Student: The target is the energy transducer TonB from Hymenobacter, and the binder is a nanobody.

Target sequence: MPVLQGGIVALRCLLYQNNQLGQPESGYPTGIVFVGFIIDTTGLVRDARILRGLHPALNTEALRLANLLNGRFMPARNNNRPVAVSFTLPVHFPALAPAGRKQQKRCASSFTANTR

Starting nanobody: QVQLVESGGGPVEAGGSLRLSCAASGRTFDDYAIAWFRQAPGKEREFLSVLRWRFGPTSIADSVKGRFTMSRDPAKITVYLQMNGLKPEDTAVYYCAAIEPPFGFVSLSPSGYSDWGQGTQVTVSS

Co-folded model of the target and the binder:
Amino acid sequence: MPVLQGGIVALRCLLYQNNQLGQPESGYPTGIVFVGFIIDTTGLVRDARILRGLHPALNTEALRLANLLNGRFMPARNNNRPVAVSFTLPVHFPALAPAGRKQQKRCASSFTANTR
Amino acid sequence: QVQLVESGGGPVEAGGSLRLSCAASGRTFDDYAIAWFRQAPGKEREFLSVLRWRFGPTSIADSVKGRFTMSRDPAKITVYLQMNGLKPEDTAVYYCAAIEPPFGFVSLSPSGYSDWGQGTQVTVSS
Repeated sequence: MPVLQGGIVALRCLLYQNNQLGQPESGYPTGIVFVGFIIDTTGLVRDARILRGLHPALNTEALRLANLLNGRFMPARNNNRPVAVSFTLPVHFPALAPAGRKQQKRCASSFTANTR
Repeated sequence: QVQLVESGGGPVEAGGSLRLSCAASGRTFDDYAIAWFRQAPGKEREFLSVLRWRFGPTSIADSVKGRFTMSRDPAKITVYLQMNGLKPEDTAVYYCAAIEPPFGFVSLSPSGYSDWGQGTQVTVSS
């Protein structure tokens, strides 16, 4: 299993803090865009693509968010050998805030996109 | 447990096409992953393509990208591998495999799959 630095909480924080279309806007539908990508044997995000889209602008934003995860995974291992995995990422519009004010504060202090 | 049966293999001329089928029966789940692998003589099983039942095809190996396409028919509980532009190096036994993936992660390694078909032979002549 791949390991994201900071686990599922860090993932939710990254998506919430970085979603540039995460607020309702006139003309954009609400819902979930599903992005598929590979976490390769070095932990890099590869081949991000829309599995189930919602709107072209939201799809583009979801792909950008998925690529921000690049460099944030340790690769999955089988018998101490790295293996590639496929992952399906749900991206919500509007963005889902992390539960509770304490978790939201932890997002602001504990996780920043390394290169974005 | 899921039972998987491959079919559609056989001899084919170089440049030709085949469509393989993998029929699933037994217990099925909406979040299944079904993959195609192949094993050429004397080689390890090679990942080709994977599909999440809920979403459709999710990944395909670079070695066959552009030539092979995976799809599904929900009514028949069947996945397909359309193989175009076949080459002699595509000669192998083709397997389908299935897993109910934990937490949405699907391995591209054979060891990540719990249920396997018996395979179907594809032989590409020059």

Tutor: However believable they seem, all the structures and binding effects here are computed, not measured.

Student: Numbering sequentially along each chain, what does Leu108Ile in the nanobody's CDR3 do?

Tutor: It ranks far lower than the starting design, our baseline. Leu108 rests against the target's Ile38, Ala84 and Val85, and forms a backbone hydrogen bond with Ala84. With isoleucine, no reliable binding pose emerges. Both are hydrophobic, so branching next to the backbone may be what fits poorly.

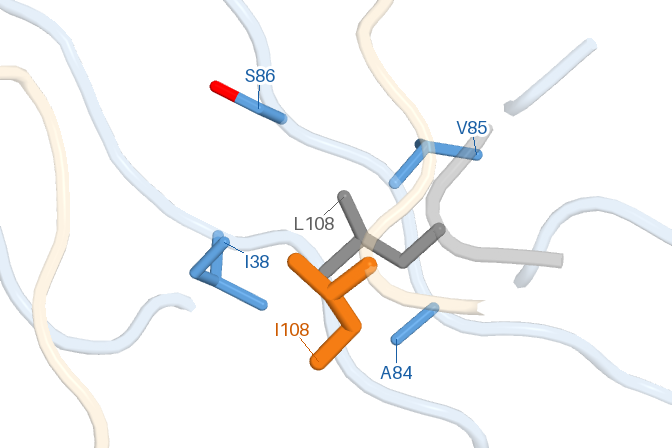
Leu108Ile by the target's Ile38, Ala84 and Val85, with the old side chain gray, the new one orange and target residues blue. Only one of the repeated predictions is pictured each time, with dashes for its possible hydrogen bonds; only those that persist from model to model count as bonds in the text.

Student: What about Pro57Ser in CDR2?

Tutor: Predicted binding is sharply reduced. Pro57 makes a backbone hydrogen bond to the target's Arg49, while the mutant's placement is uncertain. Serine could make that bond too, so proline's rigidity may be holding the loop in shape.

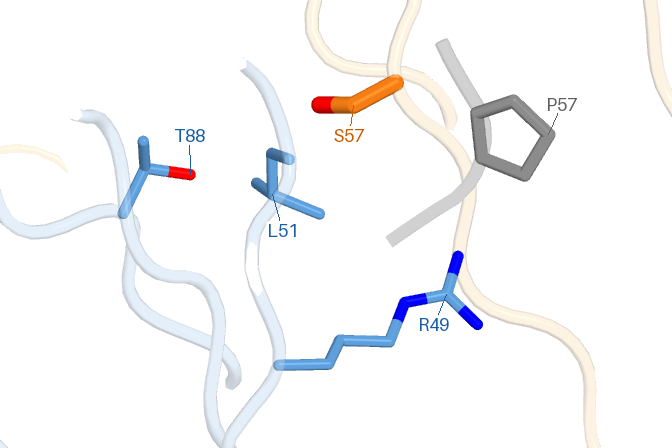
Pro57Ser with the target's Arg49, Leu51 and Thr88.

Student: And the nanobody's Arg52Tyr, in the same loop?

Tutor: That ranks lower. The arginine only grazes the target's Thr88, yet with tyrosine the complex cannot be modelled with confidence. So faint a contact doesn't explain the loss.

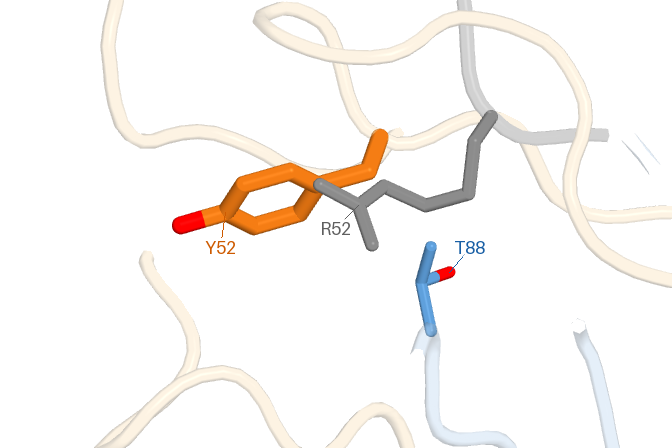
Arg52Tyr beside the target's Thr88.

Student: How does Thr58Lys in CDR2 fare?

Tutor: It is expected to be a much weaker binder. Thr58 lies against the target's Leu51 and hydrogen-bonds through its backbone to Arg49. The mutant finds no dependable pose, perhaps because a positive charge is unwelcome between a leucine and an arginine.

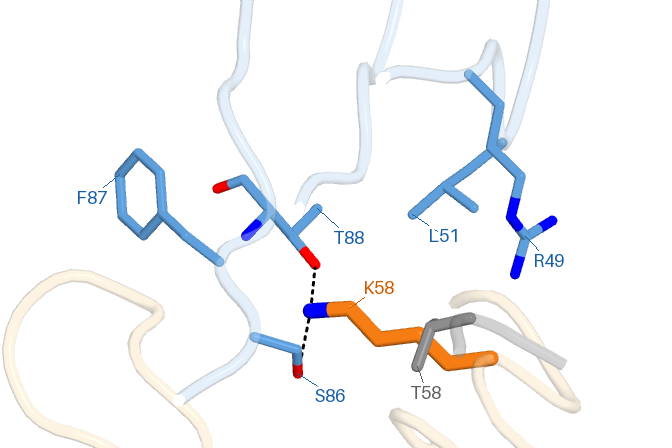
Thr58Lys near the target's Arg49 and Leu51.

Student: What happens with Phe105Tyr in CDR3?

Tutor: Predicted binding is essentially unchanged. Phe105 nestles against the target's Pro2, Ile39 and Phe87. Tyrosine keeps these and adds Met1, so the hydroxyl seems tolerated without being useful.

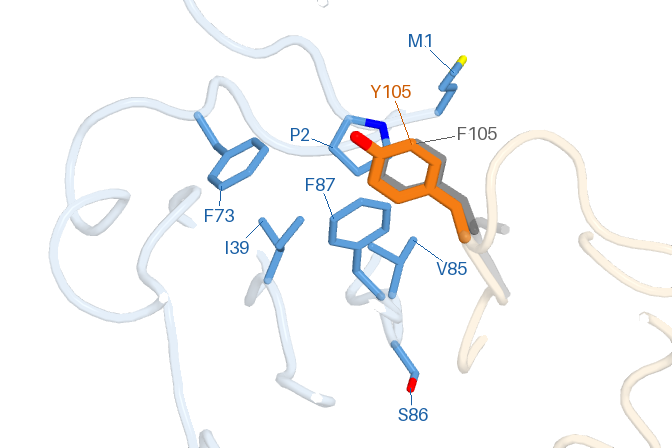
Phe105Tyr among the target's Met1, Pro2, Ile39 and Phe87.

Student: And Phe103Val, nearby?

Tutor: It ranks about level with the baseline. Phe103 hardly reaches the target's Phe87, and valine leans on Met1 instead. Elsewhere, the nanobody's Thr58 gains a hydrogen bond to Ser86 and its Lys65 a salt bridge with Asp47, to no net benefit. This ring appears dispensable.

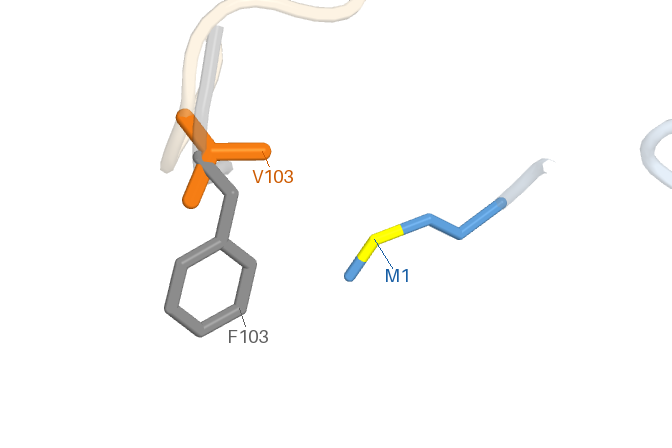
Phe103Val beside the target's Met1.

Student: What does Ser111His in CDR3 give?

Tutor: It performs much the same in silico. Both residues hydrogen-bond to the target's Asn78, and histidine's added packing there makes no evident difference.

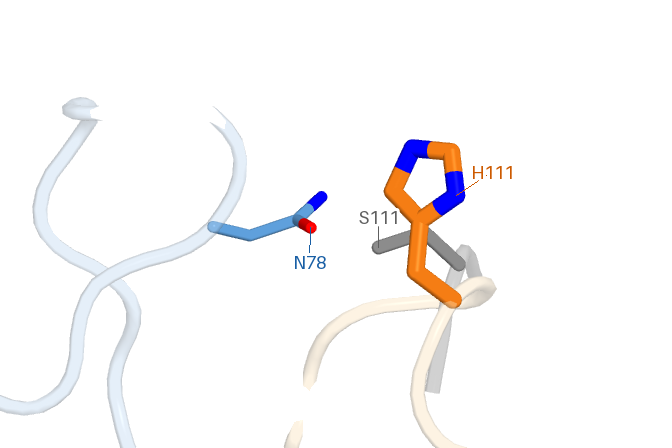
Ser111His with the target's Asn78.

Student: What about Ser107Gly, also in CDR3?

Tutor: The mutant underperforms heavily in silico. Ser107 only brushes the target's Val83, Ala84 and Val85, but glycine leaves the pose unresolved. Its neighbors Val106 and Leu108 both bond to the target's backbone, so extra flexibility between them may unsettle that pairing.

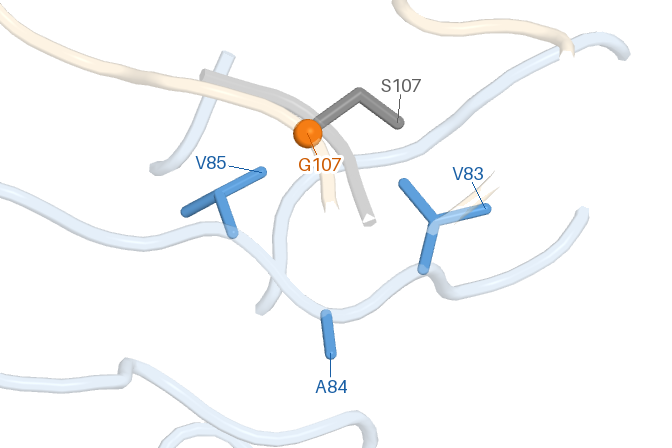
Ser107Gly along the target's Val83, Ala84 and Val85.

Student: And Gly104Tyr in that loop?

Tutor: The ranking hardly moves. Glycine skims the target's Ser86, Phe87 and Thr88, whereas tyrosine packs against Phe87 and Pro90 and makes a backbone hydrogen bond with Thr88. There is apparently room here, but filling it need not help. We still have the starting design as the baseline.

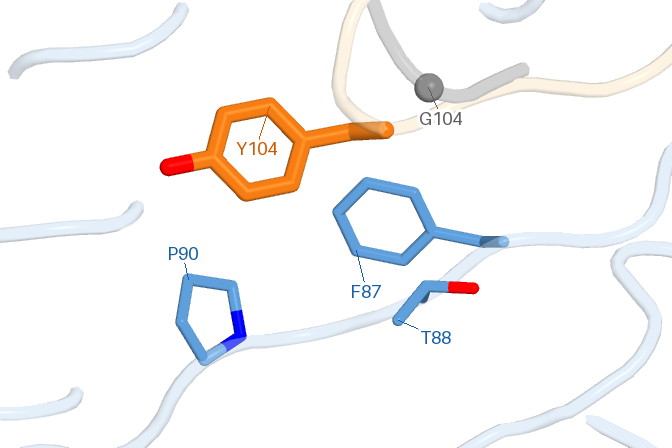
Gly104Tyr with the target's Phe87, Thr88 and Pro90.

Student: How does Leu108Gln do?

Tutor: The modelled interface deteriorates. Glutamine keeps the backbone bond and packing with the target's Ala84 but loses Ile38 and Val85. The nanobody's Ser59 also loses its hydrogen bond to Ser86, and new contacts from Phe105 to Phe73 and Ser109 to Asn78 don't compensate. Together with the isoleucine result, this suggests that both leucine's shape and its nonpolar character matter.

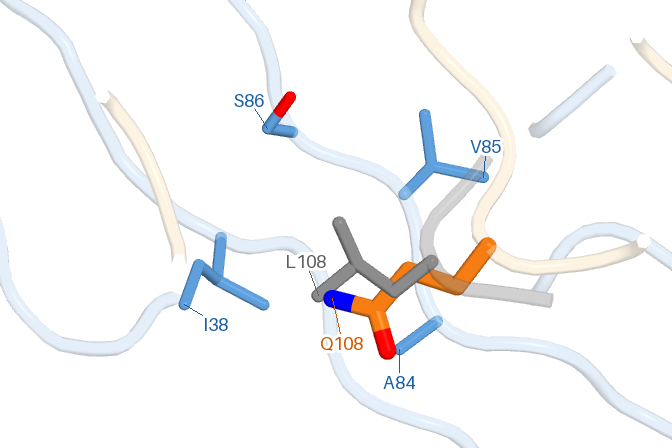
Leu108Gln by the target's Ile38, Ala84 and Val85.

Student: What about Thr58Leu together with Phe103Tyr?

Tutor: The pair ranks higher and becomes the baseline. Leu58 keeps the backbone bond to the target's Arg49 and the packing on Leu51. Tyr103 rests on Met1, where phenylalanine had only grazed Phe87, while the nanobody's Ser59 loses its bond to Ser86. Leucine plausibly suits Leu51 better than threonine or lysine does, but neither edit appears alone, so neither can take the credit.

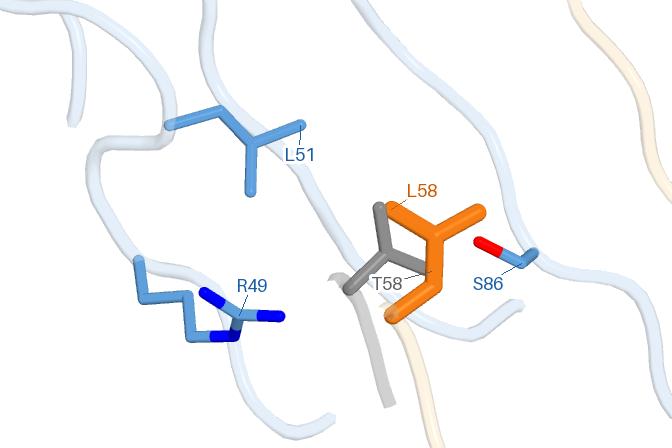
Thr58Leu with the target's Arg49, Leu51 and Ser86.

Student: And Ser109Asp in CDR3?

Tutor: Predicted binding is improved, and the edit is carried forward. Serine simply lies against the target's Val83. Aspartate keeps that contact and adds a salt bridge with Arg81 and a hydrogen bond to Asn78. Pairing its negative charge with that arginine is the likely source of the gain.

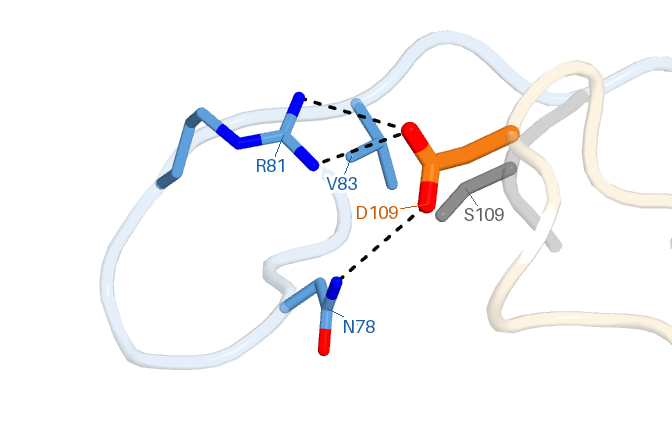
Ser109Asp with the target's Asn78, Arg81 and Val83.

Student: What does Ser107Asp do?

Tutor: It ranks far below the new baseline. Aspartate just grazes the target's Ala84 and Val85, losing serine's faint touch on Val83, and the nanobody's Leu108 no longer packs against Ser86. This nonpolar stretch offers the charge no partner. Since glycine also fares badly, serine may be supporting the loop's shape, though the contacts can't establish that.

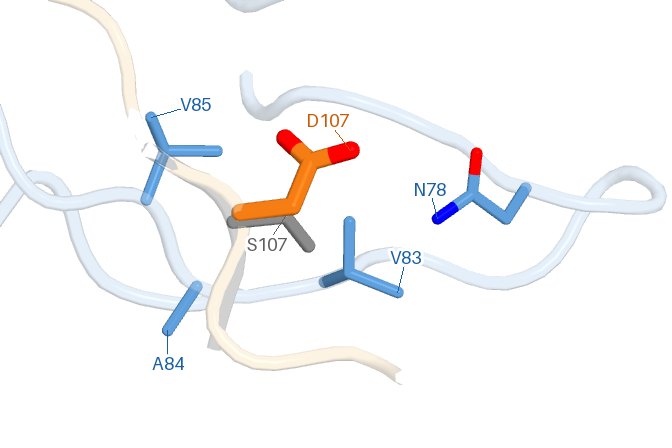
Ser107Asp along the target's Val83, Ala84 and Val85.

Student: How about Phe105Met with Val106Ile?

Tutor: This mutant is expected to be a weaker binder. In the baseline, Phe105 touches the target's Met1, Pro2, Ile39, Val85 and Phe87, and methionine keeps all but Ile39. Ile106 preserves valine's backbone bond with Ser86. Packing is also lost between the nanobody's Leu108 and Ser86, and between its Ser111 and Asn78. A ring may fill the site at 105 better, as the tolerated tyrosine would suggest, but either edit could be responsible.

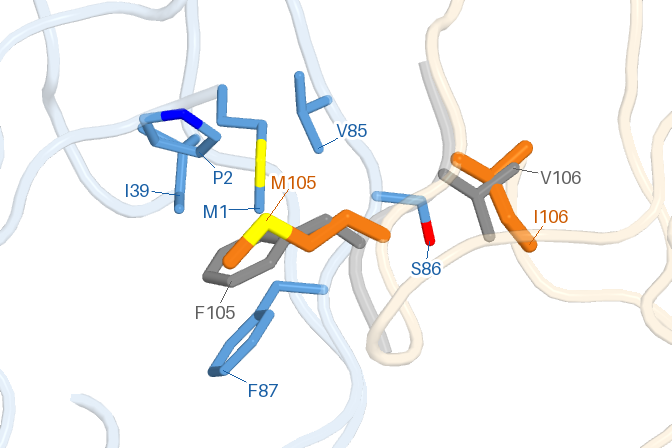
Phe105Met and Val106Ile with the target's Ile39, Ser86 and Phe87.

Student: And Pro102Phe with Gly104Asn, both in CDR3?

Tutor: They outperform the baseline in silico, and both are kept. Phe102 packs against the target's Met1, as proline did. By now Gly104 already has a backbone bond with Thr88; asparagine retains it, adds a hydrogen bond to Thr88's backbone, and packs against Phe87 and Thr88. The nanobody's Ser59 regains contact with Ile38, while Ser111 loses its packing on Asn78. Asparagine's amide may supply something tyrosine could not, although Phe102 may contribute as well.

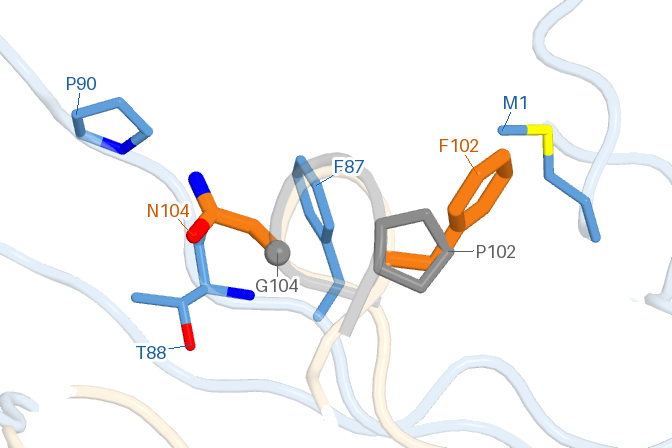
Gly104Asn and Pro102Phe with the target's Met1, Phe87 and Thr88.

Student: What comes of Ser111Arg?

Tutor: Predicted binding holds about steady, so the baseline stays. Arginine gives up serine's hydrogen bond to the target's Asn78 and brings a positive charge near Arg81. Meanwhile the nanobody's Asp109 recovers a bond to Asn78 that had lapsed, which may offset the cost. As with histidine, the position seems permissive.

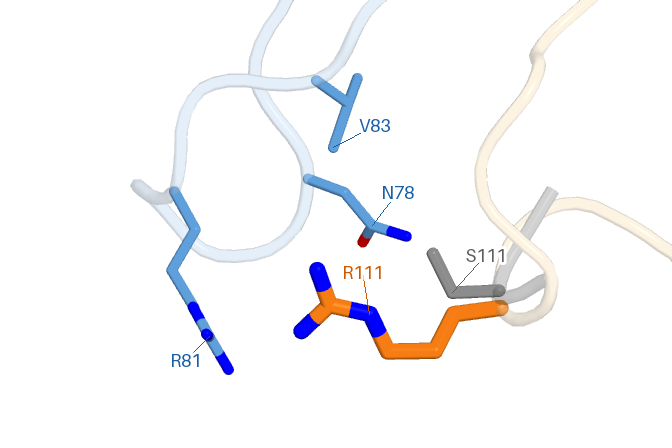
Ser111Arg near the target's Asn78 and Arg81.

Student: And Phe55Tyr in CDR2 with Tyr103Trp?

Tutor: The modelled interface deteriorates markedly. Tyr55 touches the same target residues as phenylalanine: Phe34, Leu51, Arg52 and Thr88. Trp103, like the tyrosine in this baseline, only skims Phe87. Elsewhere, the nanobody's own Arg52 loses a hydrogen bond to Thr88 and its Ser59 leaves Ile38, though its Arg54 no longer sits close to the like charge of the target's Arg52. The new hydroxyl or the bulkier tryptophan might displace CDR2, but their effects can't be separated.

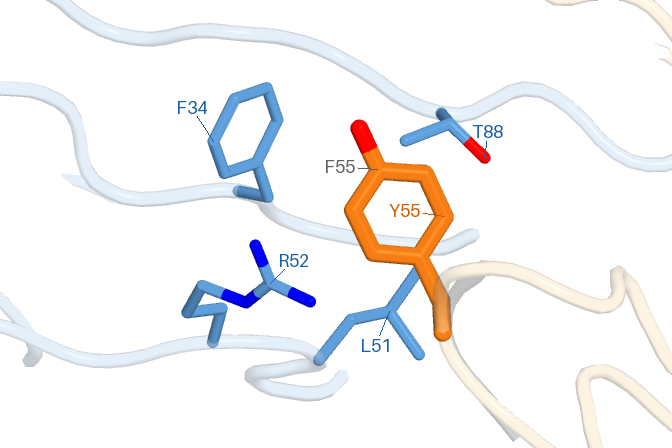
Phe55Tyr among the target's Phe34, Leu51, Arg52 and Thr88.

Student: Which design comes out best overall?

Tutor: The one carrying Thr58Leu, Pro102Phe, Phe103Tyr, Gly104Asn and Ser109Asp. It ranks far higher than the start, and its interface is predicted with confidence.

Final nanobody: QVQLVESGGGPVEAGGSLRLSCAASGRTFDDYAIAWFRQAPGKEREFLSVLRWRFGPLSIADSVKGRFTMSRDPAKITVYLQMNGLKPEDTAVYYCAAIEPFYNFVSLDPSGYSDWGQGTQVTVSS

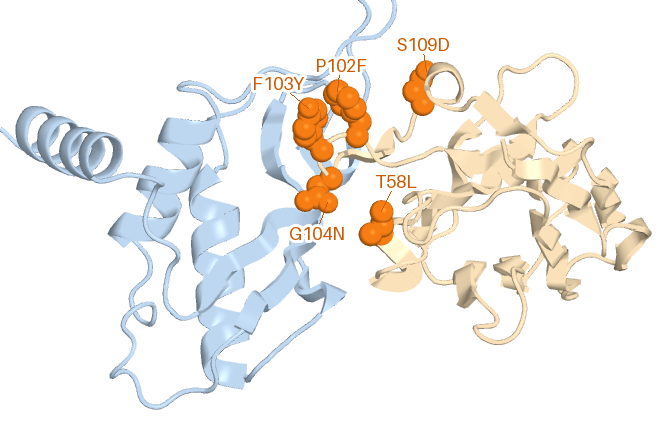
The final complex, with the target pale blue, the nanobody pale orange and side chains that differ from the start as orange spheres.

Student: So what does this target want from a binder?

Tutor: The predictions favor a CDR3 whose backbone pairs, at positions 104, 106 and 108, with the target's Thr88, Ser86 and Ala84. Along it they favor an aromatic ring at 105 against Pro2 and Phe87, serine at 107, leucine at 108 against Ile38 and Val85, and aspartate at 109 facing Arg81. Asn104 with Phe102 is favored as a pair, as is Leu58 with Tyr103.

In CDR2, they favor keeping Arg52 and Pro57, with Phe55 and Leu58 covering the target's Leu51 and the backbone at 57 and 58 bonding to Arg49. Position 111 accepts varied polar side chains, and 103 can do without a ring.

They disfavor lysine at 58, tyrosine at 52, serine at 57, glycine or aspartate at 107, and isoleucine or glutamine at 108, along with the pairs Met105 with Ile106 and Tyr55 with Trp103. Extra contacts alone often leave predicted binding unchanged, and even a conservative swap can be costly along the paired backbone.